Q: The target is FMN-binding protein, from bacteria: MPRSLLPLLTLLFLSWPTLLPAGGETVYQTPEAFLEQQFPDGVPEPDVVWLRGEVRETVKDILGHRYPSLRIRYWHKDGRSAWILDEIGKDLPITTGILVNAGRIEALRVLIFRESRGWEVRHEFFTDQFDQARLNEGHKLDRHIDNISGATLSVRAVTKLARLALYLDQWIRDDTQD

The starting antibody Fv, numbered sequentially along each chain: VH: QVQLVQSGAEVKKPGSSVKVSCKASGGTISKLVISWVRQAPGQGLEWMGWIALEAEETNYAQKFQGRVIITADESSNTAYMELNSLKSEDTAVYYCAKQTDSAELGDYVDEVIAFDIWGQGTMVTVSS VL: DIVLTQTPLSLPVSLGDQASISCRSSQSLLDKYGNTNLHWYLQKPGQSPKLLIYKVSNRFSGVPDRFSGSGSGTDFTLKISRVEAEDLGVYFCSQQDYFTPITFGAGTKLELK

Computed backbone of the complex, before any changes:
Amino acid sequence: MPRSLLPLLTLLFLSWPTLLPAGGETVYQTPEAFLEQQFPDGVPEPDVVWLRGEVRETVKDILGHRYPSLRIRYWHKDGRSAWILDEIGKDLPITTGILVNAGRIEALRVLIFRESRGWEVRHEFFTDQFDQARLNEGHKLDRHIDNISGATLSVRAVTKLARLALYLDQWIRDDTQD
Amino acid sequence: QVQLVQSGAEVKKPGSSVKVSCKASGGTISKLVISWVRQAPGQGLEWMGWIALEAEETNYAQKFQGRVIITADESSNTAYMELNSLKSEDTAVYYCAKQTDSAELGDYVDEVIAFDIWGQGTMVTVSS
Amino acid sequence: DIVLTQTPLSLPVSLGDQASISCRSSQSLLDKYGNTNLHWYLQKPGQSPKLLIYKVSNRFSGVPDRFSGSGSGTDFTLKISRVEAEDLGVYFCSQQDYFTPITFGAGTKLELK
């Protein structure tokens, strides 16, 4: 029944649970699509922050653990920088795209979610809290981020990534000053 | 495209040292993560260590700690592996290998720690 | 160190057969960052190893779609849907992480009956 399978394939997106329930990932937006959205005139060539010295220690302080790479890739053009970053919610990473301009978040999007709980962080009522956020002197956000009951670990993860992107943006701008 | 070309075969006596070179082309050695892996005749693969010059980090397998020194020289675009106090059991083909470029694989977040480019191998024979 | 146990060590096949190679880890390969860095390499006689599959199930560039990888936790499988002559050689699984020693399985020799 090919036509009933198409609705079942949409509903079997549900029964693709052999692809979703036990570690399935939900892609709300691909990293490619996020970057194209932020750079509609062409995605620039990526650049890299090597995690050594001060930047390594600060990234570790923000996350509470060492970042799982020797370097972090970013895209930058005309004072804007884009970051695609992972942090574990409960057991699996949440992939978040973040655009920073002039030290402030212009966009924050949950791109890929891999857990059965905490998916509420993808919604605009949560992500809008980060619009125009910046870091204070202690690498904390300049505002309170309201929690989501039942999604505390996911909220913490996305909030850490917001702080991380803002710090890394500050680092790359300060590095180019000298 | 990155290529890795290694120095030629060597015959060494027990107790001596060997230094194998791995010259990069199509990329800058300081921006690569280079591992050394050996394979004794008829045997499997054994990781020895890696260097990431830009990250200021070197990592050695515990078995080789104290006997192996992995370095890189940006001016010659070459990585080196020196193995000291050679024994007959060190007879093997020694490979350098580059860690994958995650951007090329579409992985925007992590470096994939796999070896996508390998040198041709350097046979080191330790015999008295 | 994490021990990877491959079975079988030798796998005789006829061309066109389906082949399946197992890699079992002494501990879960799901790291604390949510990644599973389990990879597969093919080494043909007289050649350097070549990457086939990275992070369990992703085919490396130029690898035919008859190769597939699967698994989670401690149990992983490489499958070849139709063996061709160019597929003969020794297959290694490997686990790699930024902060733990890199290890390899002992290898599985895929050879003609």

A: All structures here, and all verdicts on whether binding rises, falls or holds, are computed rather than measured.

Q: Does heavy-chain A55E cost us any predicted binding?

A: Yes, the predicted loss is large, and no reliable pose emerges. Heavy-chain A55, in CDR-H2, nestles against target W50 and L70 while its backbone hydrogen-bonds to target R56. Glutamate is probably too big or too charged for that hydrophobic spot.

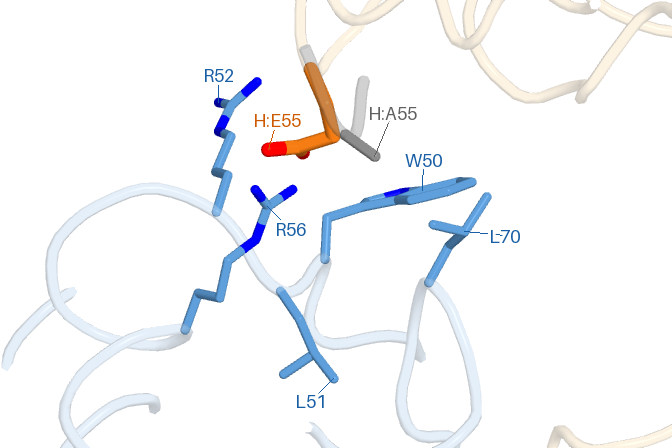
Heavy-chain A55E overlaid on the earlier pose near target W50, R56 and L70, with the old side chain gray, the new orange and the target blue. Throughout, dashed lines are the polar contacts of just the one model drawn; the text follows the consensus of the predictions, so the two can differ.

Q: Is heavy-chain E57N+T100S a predicted gain in affinity?

A: No, predicted affinity is about unchanged. Position 57 trades salt bridges with target R56 and R66 for contact with L70, while heavy-chain S100 gains a backbone hydrogen bond to target R71. Losses and gains may cancel.

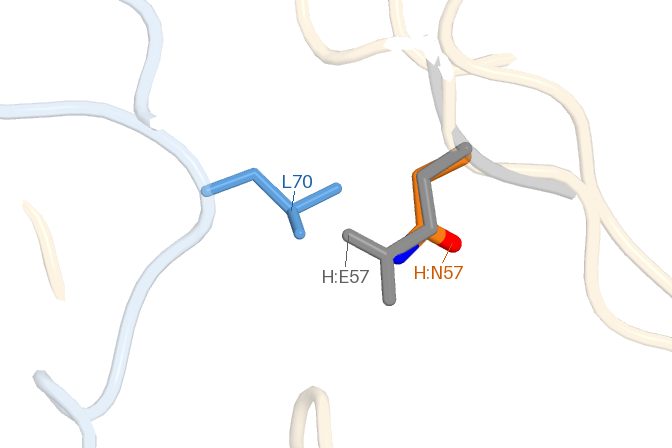
Heavy-chain E57N by target L70, with the old binder overlaid on the new pose.

Q: Does heavy-chain V109I + light-chain Y33R weaken the modelled interaction?

A: No, the modelled interaction tightens, and this variant becomes the current lead. Light-chain residue 33 leaves target P68 to lie against P93 and form a salt bridge with D86, though close to the like-charged R114. Heavy-chain residue 109, in CDR-H3, keeps target I84 but loses D86. The new charge pair may help, but neither replacement is tested alone.

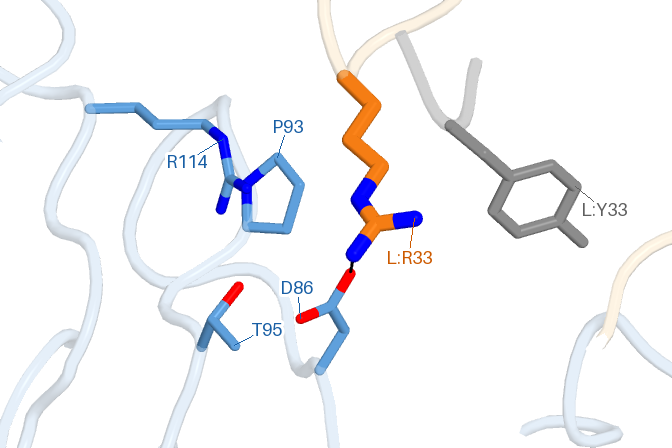
Light-chain Y33R near target D86, P93 and R114, with the old binder overlaid on the new pose.

Q: Does heavy-chain E54K cost any predicted binding?

A: No, predicted binding holds, without improving on the current lead. Lysine keeps glutamate's contact with target W50 and its backbone hydrogen bond to R52. Neither needs a negative charge, which may explain the tolerance.

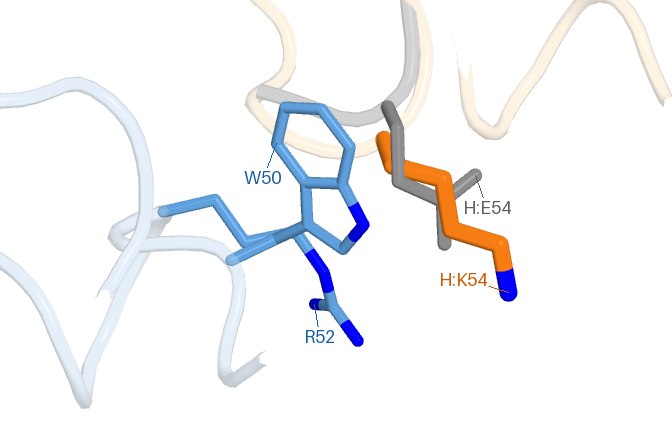
Heavy-chain E54K beside target W50 and R52.

Q: Does heavy-chain E54K+E56D raise predicted affinity?

A: No, it is predicted to stay about level. Heavy-chain K54 still touches target W50 but loses the backbone bond to R52. The shorter heavy-chain D56 preserves the salt bridge with target R52, so either acid seems to serve.

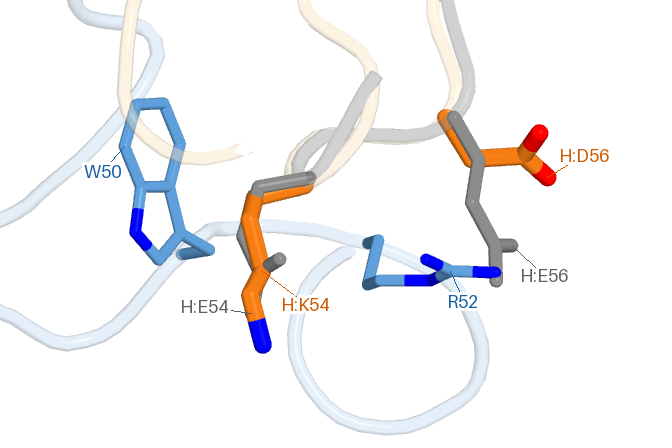
Heavy-chain E54K+E56D beside target W50 and R52.

Q: Does heavy-chain A55D+Y108V weaken the modelled interaction?

A: Yes, the prediction is far weaker, with no dependable pose. An acid again replaces the snug heavy-chain A55, and valine removes the CDR-H3 ring that covers target P31, E32, L35 and W75. Either could be responsible, although A55E suggests the acid might suffice.

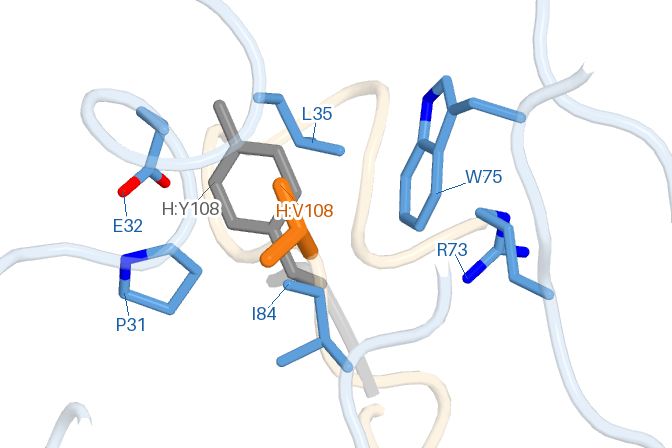
Heavy-chain Y108V near target P31, E32, L35 and W75.

Q: Is there a predicted cost to heavy-chain D110S + light-chain Y98I?

A: No, predicted binding improves, and both enter the current lead. Heavy-chain residue 110 gives up salt bridges with target R71 and R73 and now only grazes them. Light-chain residue 98, in CDR-L3, loses target P68 and S69 but keeps L70, which light-chain F99 now also reaches. Better hydrophobic packing around that leucine may outweigh the lost polar bonds, though the replacements cannot be credited separately.

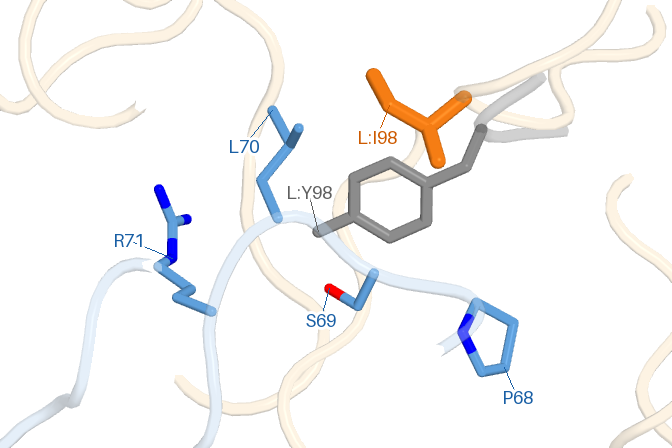
Light-chain Y98I beside target P68, S69 and L70.

Q: Is heavy-chain E54K+V112L expected to gain affinity?

A: No, it reduces predicted affinity. In the current lead, heavy-chain E54 has both a salt bridge and a backbone bond to target R52, and lysine loses both. Heavy-chain L112 reaches target L70, which valine does not, while light-chain F99 loses it. Either change could contribute.

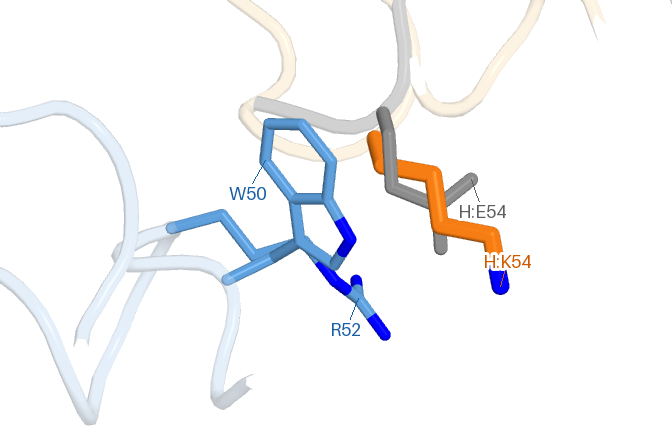
Heavy-chain E54K next to target W50 and R52.

Q: Does heavy-chain A52D weaken the modelled interaction?

A: Yes, severely, and the prediction settles on no clear pose. Heavy-chain A52 only brushes target L70, but aspartate would probably bury a charge beside that leucine. A residue can make little contact and still be hard to replace.

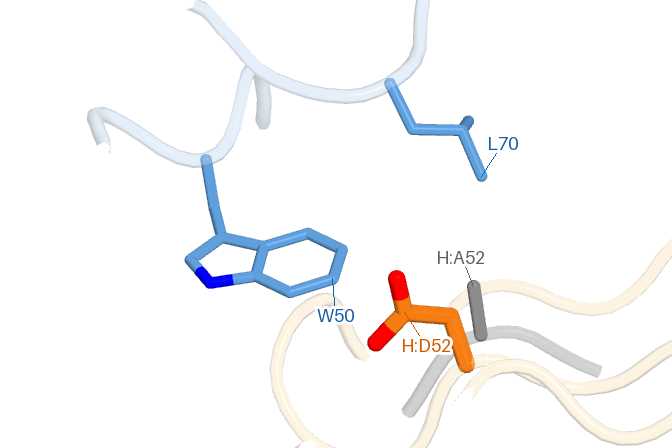
Heavy-chain A52D overlaid on the earlier pose near target W50 and L70.

Q: Does heavy-chain V112L alone cost predicted binding?

A: Yes, predicted binding drops, even without E54K. Valine skims target S69 and R71, whereas leucine presses on L70. Heavy-chain V33 and light-chain F99 both lose target L70, and light-chain K32 loses I88, so leucine may unsettle its neighbours.

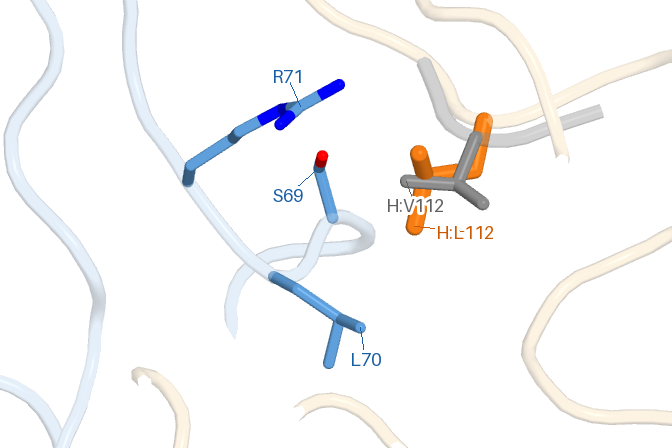
Heavy-chain V112L beside target S69, L70 and R71.

Q: Is heavy-chain V112I a predicted gain in affinity?

A: Yes, predicted affinity improves, making this the current lead. Isoleucine contacts both target L70 and R71, and heavy-chain S110 also settles against R71. Heavy-chain V33 again loses target L70, but light-chain F99 keeps it. Unlike leucine, isoleucine retains valine's branch near the backbone, so it plausibly adds reach in a shape that fits.

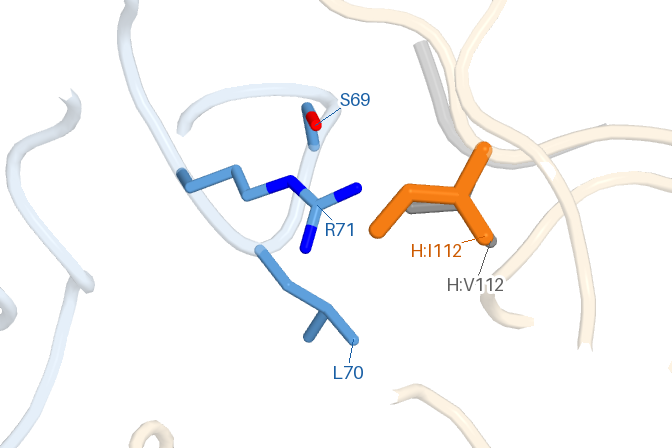
Heavy-chain V112I beside target S69, L70 and R71.

Q: Does heavy-chain S110D + light-chain K32G weaken the modelled interaction?

A: Yes, the modelled interaction is much weaker. Heavy-chain S110 hydrogen-bonds to target S69 and touches R71, while the restored aspartate sits near the like-charged target D86 without regaining its salt bridges. Glycine removes the light-chain lysine's packing against target I88. Earlier leads tolerate this aspartate, so repulsion is at most a context-dependent explanation, and the glycine may matter too.

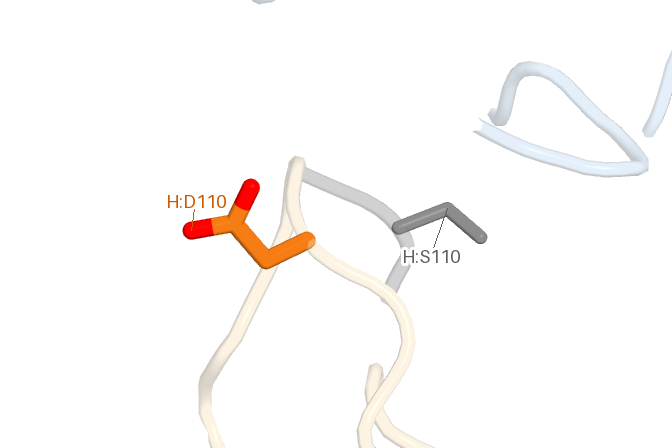
Heavy-chain S110D, with the old binder overlaid on the new pose and no target residue near enough to draw.

Q: Do we lose predicted binding with heavy-chain E57W?

A: Yes, predicted binding falls. Tryptophan exchanges the salt bridges with target R56 and R66 for contact with L51, R52 and L70, and heavy-chain E54 loses its hold on target W50 and R52. The asparagine variant also lacks those bridges yet holds level, so bulk disturbing CDR-H2 is the likelier cause.

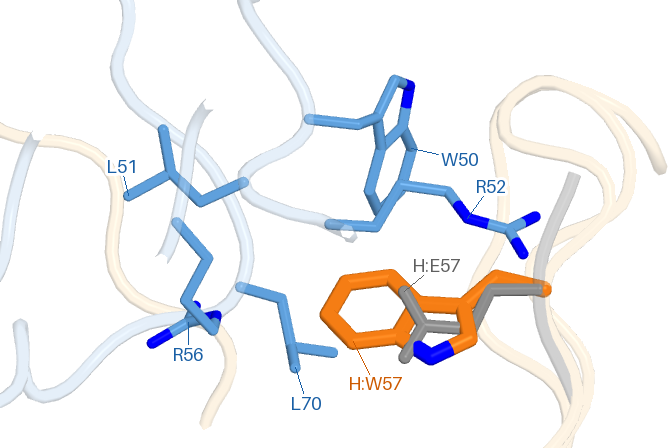
Heavy-chain E57W near target L51, R52, R56 and L70, with the old binder overlaid on the new pose.

Q: Does heavy-chain E104A raise predicted affinity?

A: No, the prediction hardly moves. This CDR-H3 glutamate only grazes target R71, and alanine makes no lasting contact, so the side chain appears dispensable.

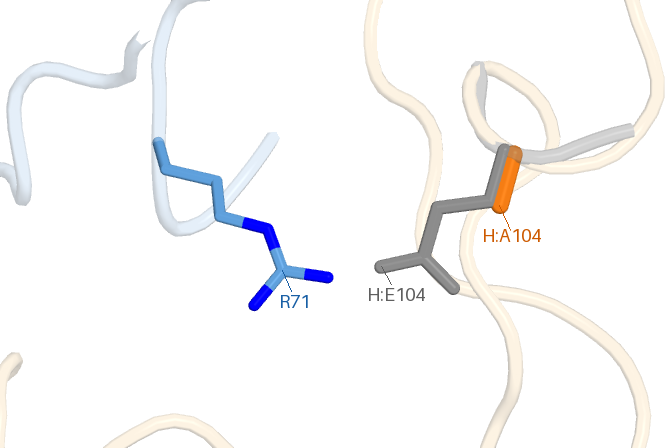
Heavy-chain E104A near target R71.

Q: Does heavy-chain D101Q weaken the modelled interaction?

A: Yes, the predicted loss is large. Aspartate forms a salt bridge with target R71, whereas neutral glutamine holds no stable contact. Heavy-chain A103, S110 and I112 also lose contacts with target R73, R71 and L70, respectively. Some E54K variants lose this bridge without a predicted cost, so aspartate may also help position CDR-H3.

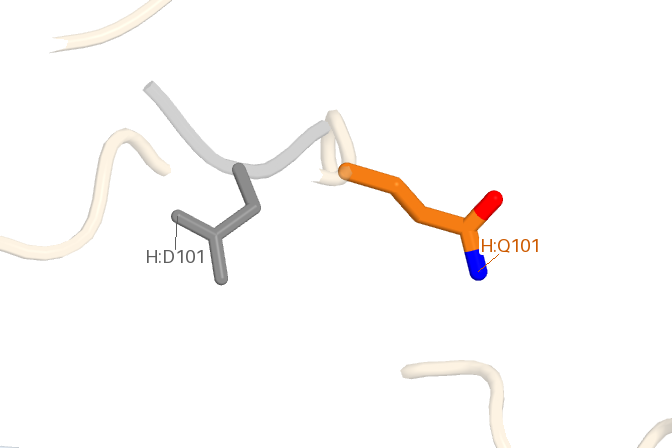
Heavy-chain D101Q, with the old binder overlaid on the new pose and no target residue within drawing range.

Q: Does heavy-chain A103L cost any predicted binding?

A: No, predicted binding holds. Leucine still lies against target R73 but lacks alanine's backbone hydrogen bond to it. New contacts elsewhere, including heavy-chain Y108 with target I84, may compensate. The current lead stays.

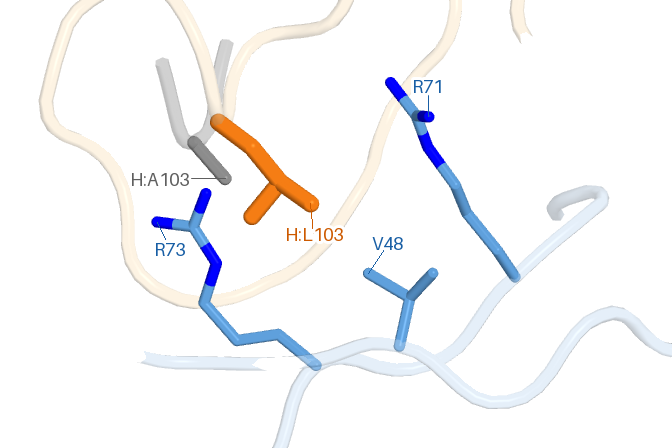
Heavy-chain A103L near target V48, R71 and R73.

Q: Is heavy-chain K31D+Y108F expected to gain affinity?

A: No, predicted affinity is essentially unchanged. Heavy-chain residue 31, in CDR-H1, goes from skimming target W50 and R71 to a backbone hydrogen bond with R71. Phenylalanine covers target P31, E32, L35 and W75 just as tyrosine does, suggesting the hydroxyl is unnecessary.

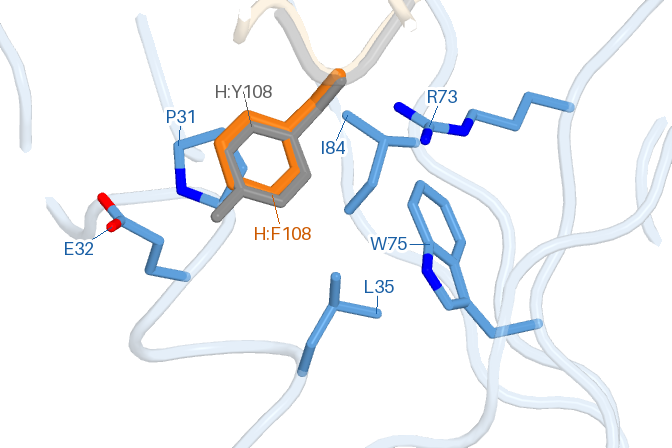
Heavy-chain Y108F against target P31, E32, L35 and W75.

Q: Which design comes out best overall?

A: The one carrying heavy-chain V109I+D110S+V112I and light-chain Y33R+Y98I. Its predicted binding is far better than the start's, and its interface is modelled with confidence. Light-chain R33 now rests on target P68, so its earlier salt bridge is not a constant feature.

Its sequence is: VH: QVQLVQSGAEVKKPGSSVKVSCKASGGTISKLVISWVRQAPGQGLEWMGWIALEAEETNYAQKFQGRVIITADESSNTAYMELNSLKSEDTAVYYCAKQTDSAELGDYISEIIAFDIWGQGTMVTVSS VL: DIVLTQTPLSLPVSLGDQASISCRSSQSLLDKRGNTNLHWYLQKPGQSPKLLIYKVSNRFSGVPDRFSGSGSGTDFTLKISRVEAEDLGVYFCSQQDIFTPITFGAGTKLELK

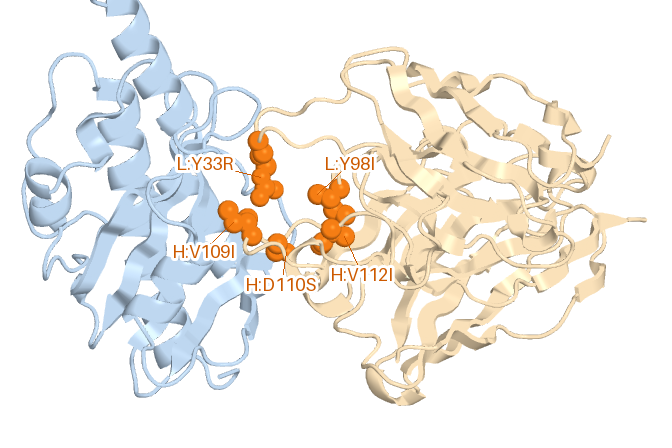
The final complex, with the target pale blue, the binder pale orange and side chains that differ from the start as orange spheres.

Q: What does this target want from a binder?

A: The predictions favor closely fitted hydrophobic groups around target W50 and L70: alanines at heavy-chain 52 and 55, isoleucine at heavy-chain 112, and light-chain I98 and F99. They retain an aromatic ring at heavy-chain 108 for the patch around target L35 and W75, with heavy-chain I109 on target I84.

For the target's arginines, they favor aspartate at heavy-chain 101, facing R71, and accept either acid at heavy-chain 56, facing R52. Heavy-chain E54 and E57 add salt bridges but seem less essential, and heavy-chain 103 and 104 tolerate change. Heavy-chain S110 and light-chain R33 are supported only as members of pairs.

The predictions disfavor acids at heavy-chain 52 and 55, tryptophan at 57, glutamine at 101, leucine at 112, and heavy-chain S110D combined with light-chain K32G. Despite the target's many arginines, they favor acids only where the geometry suits them.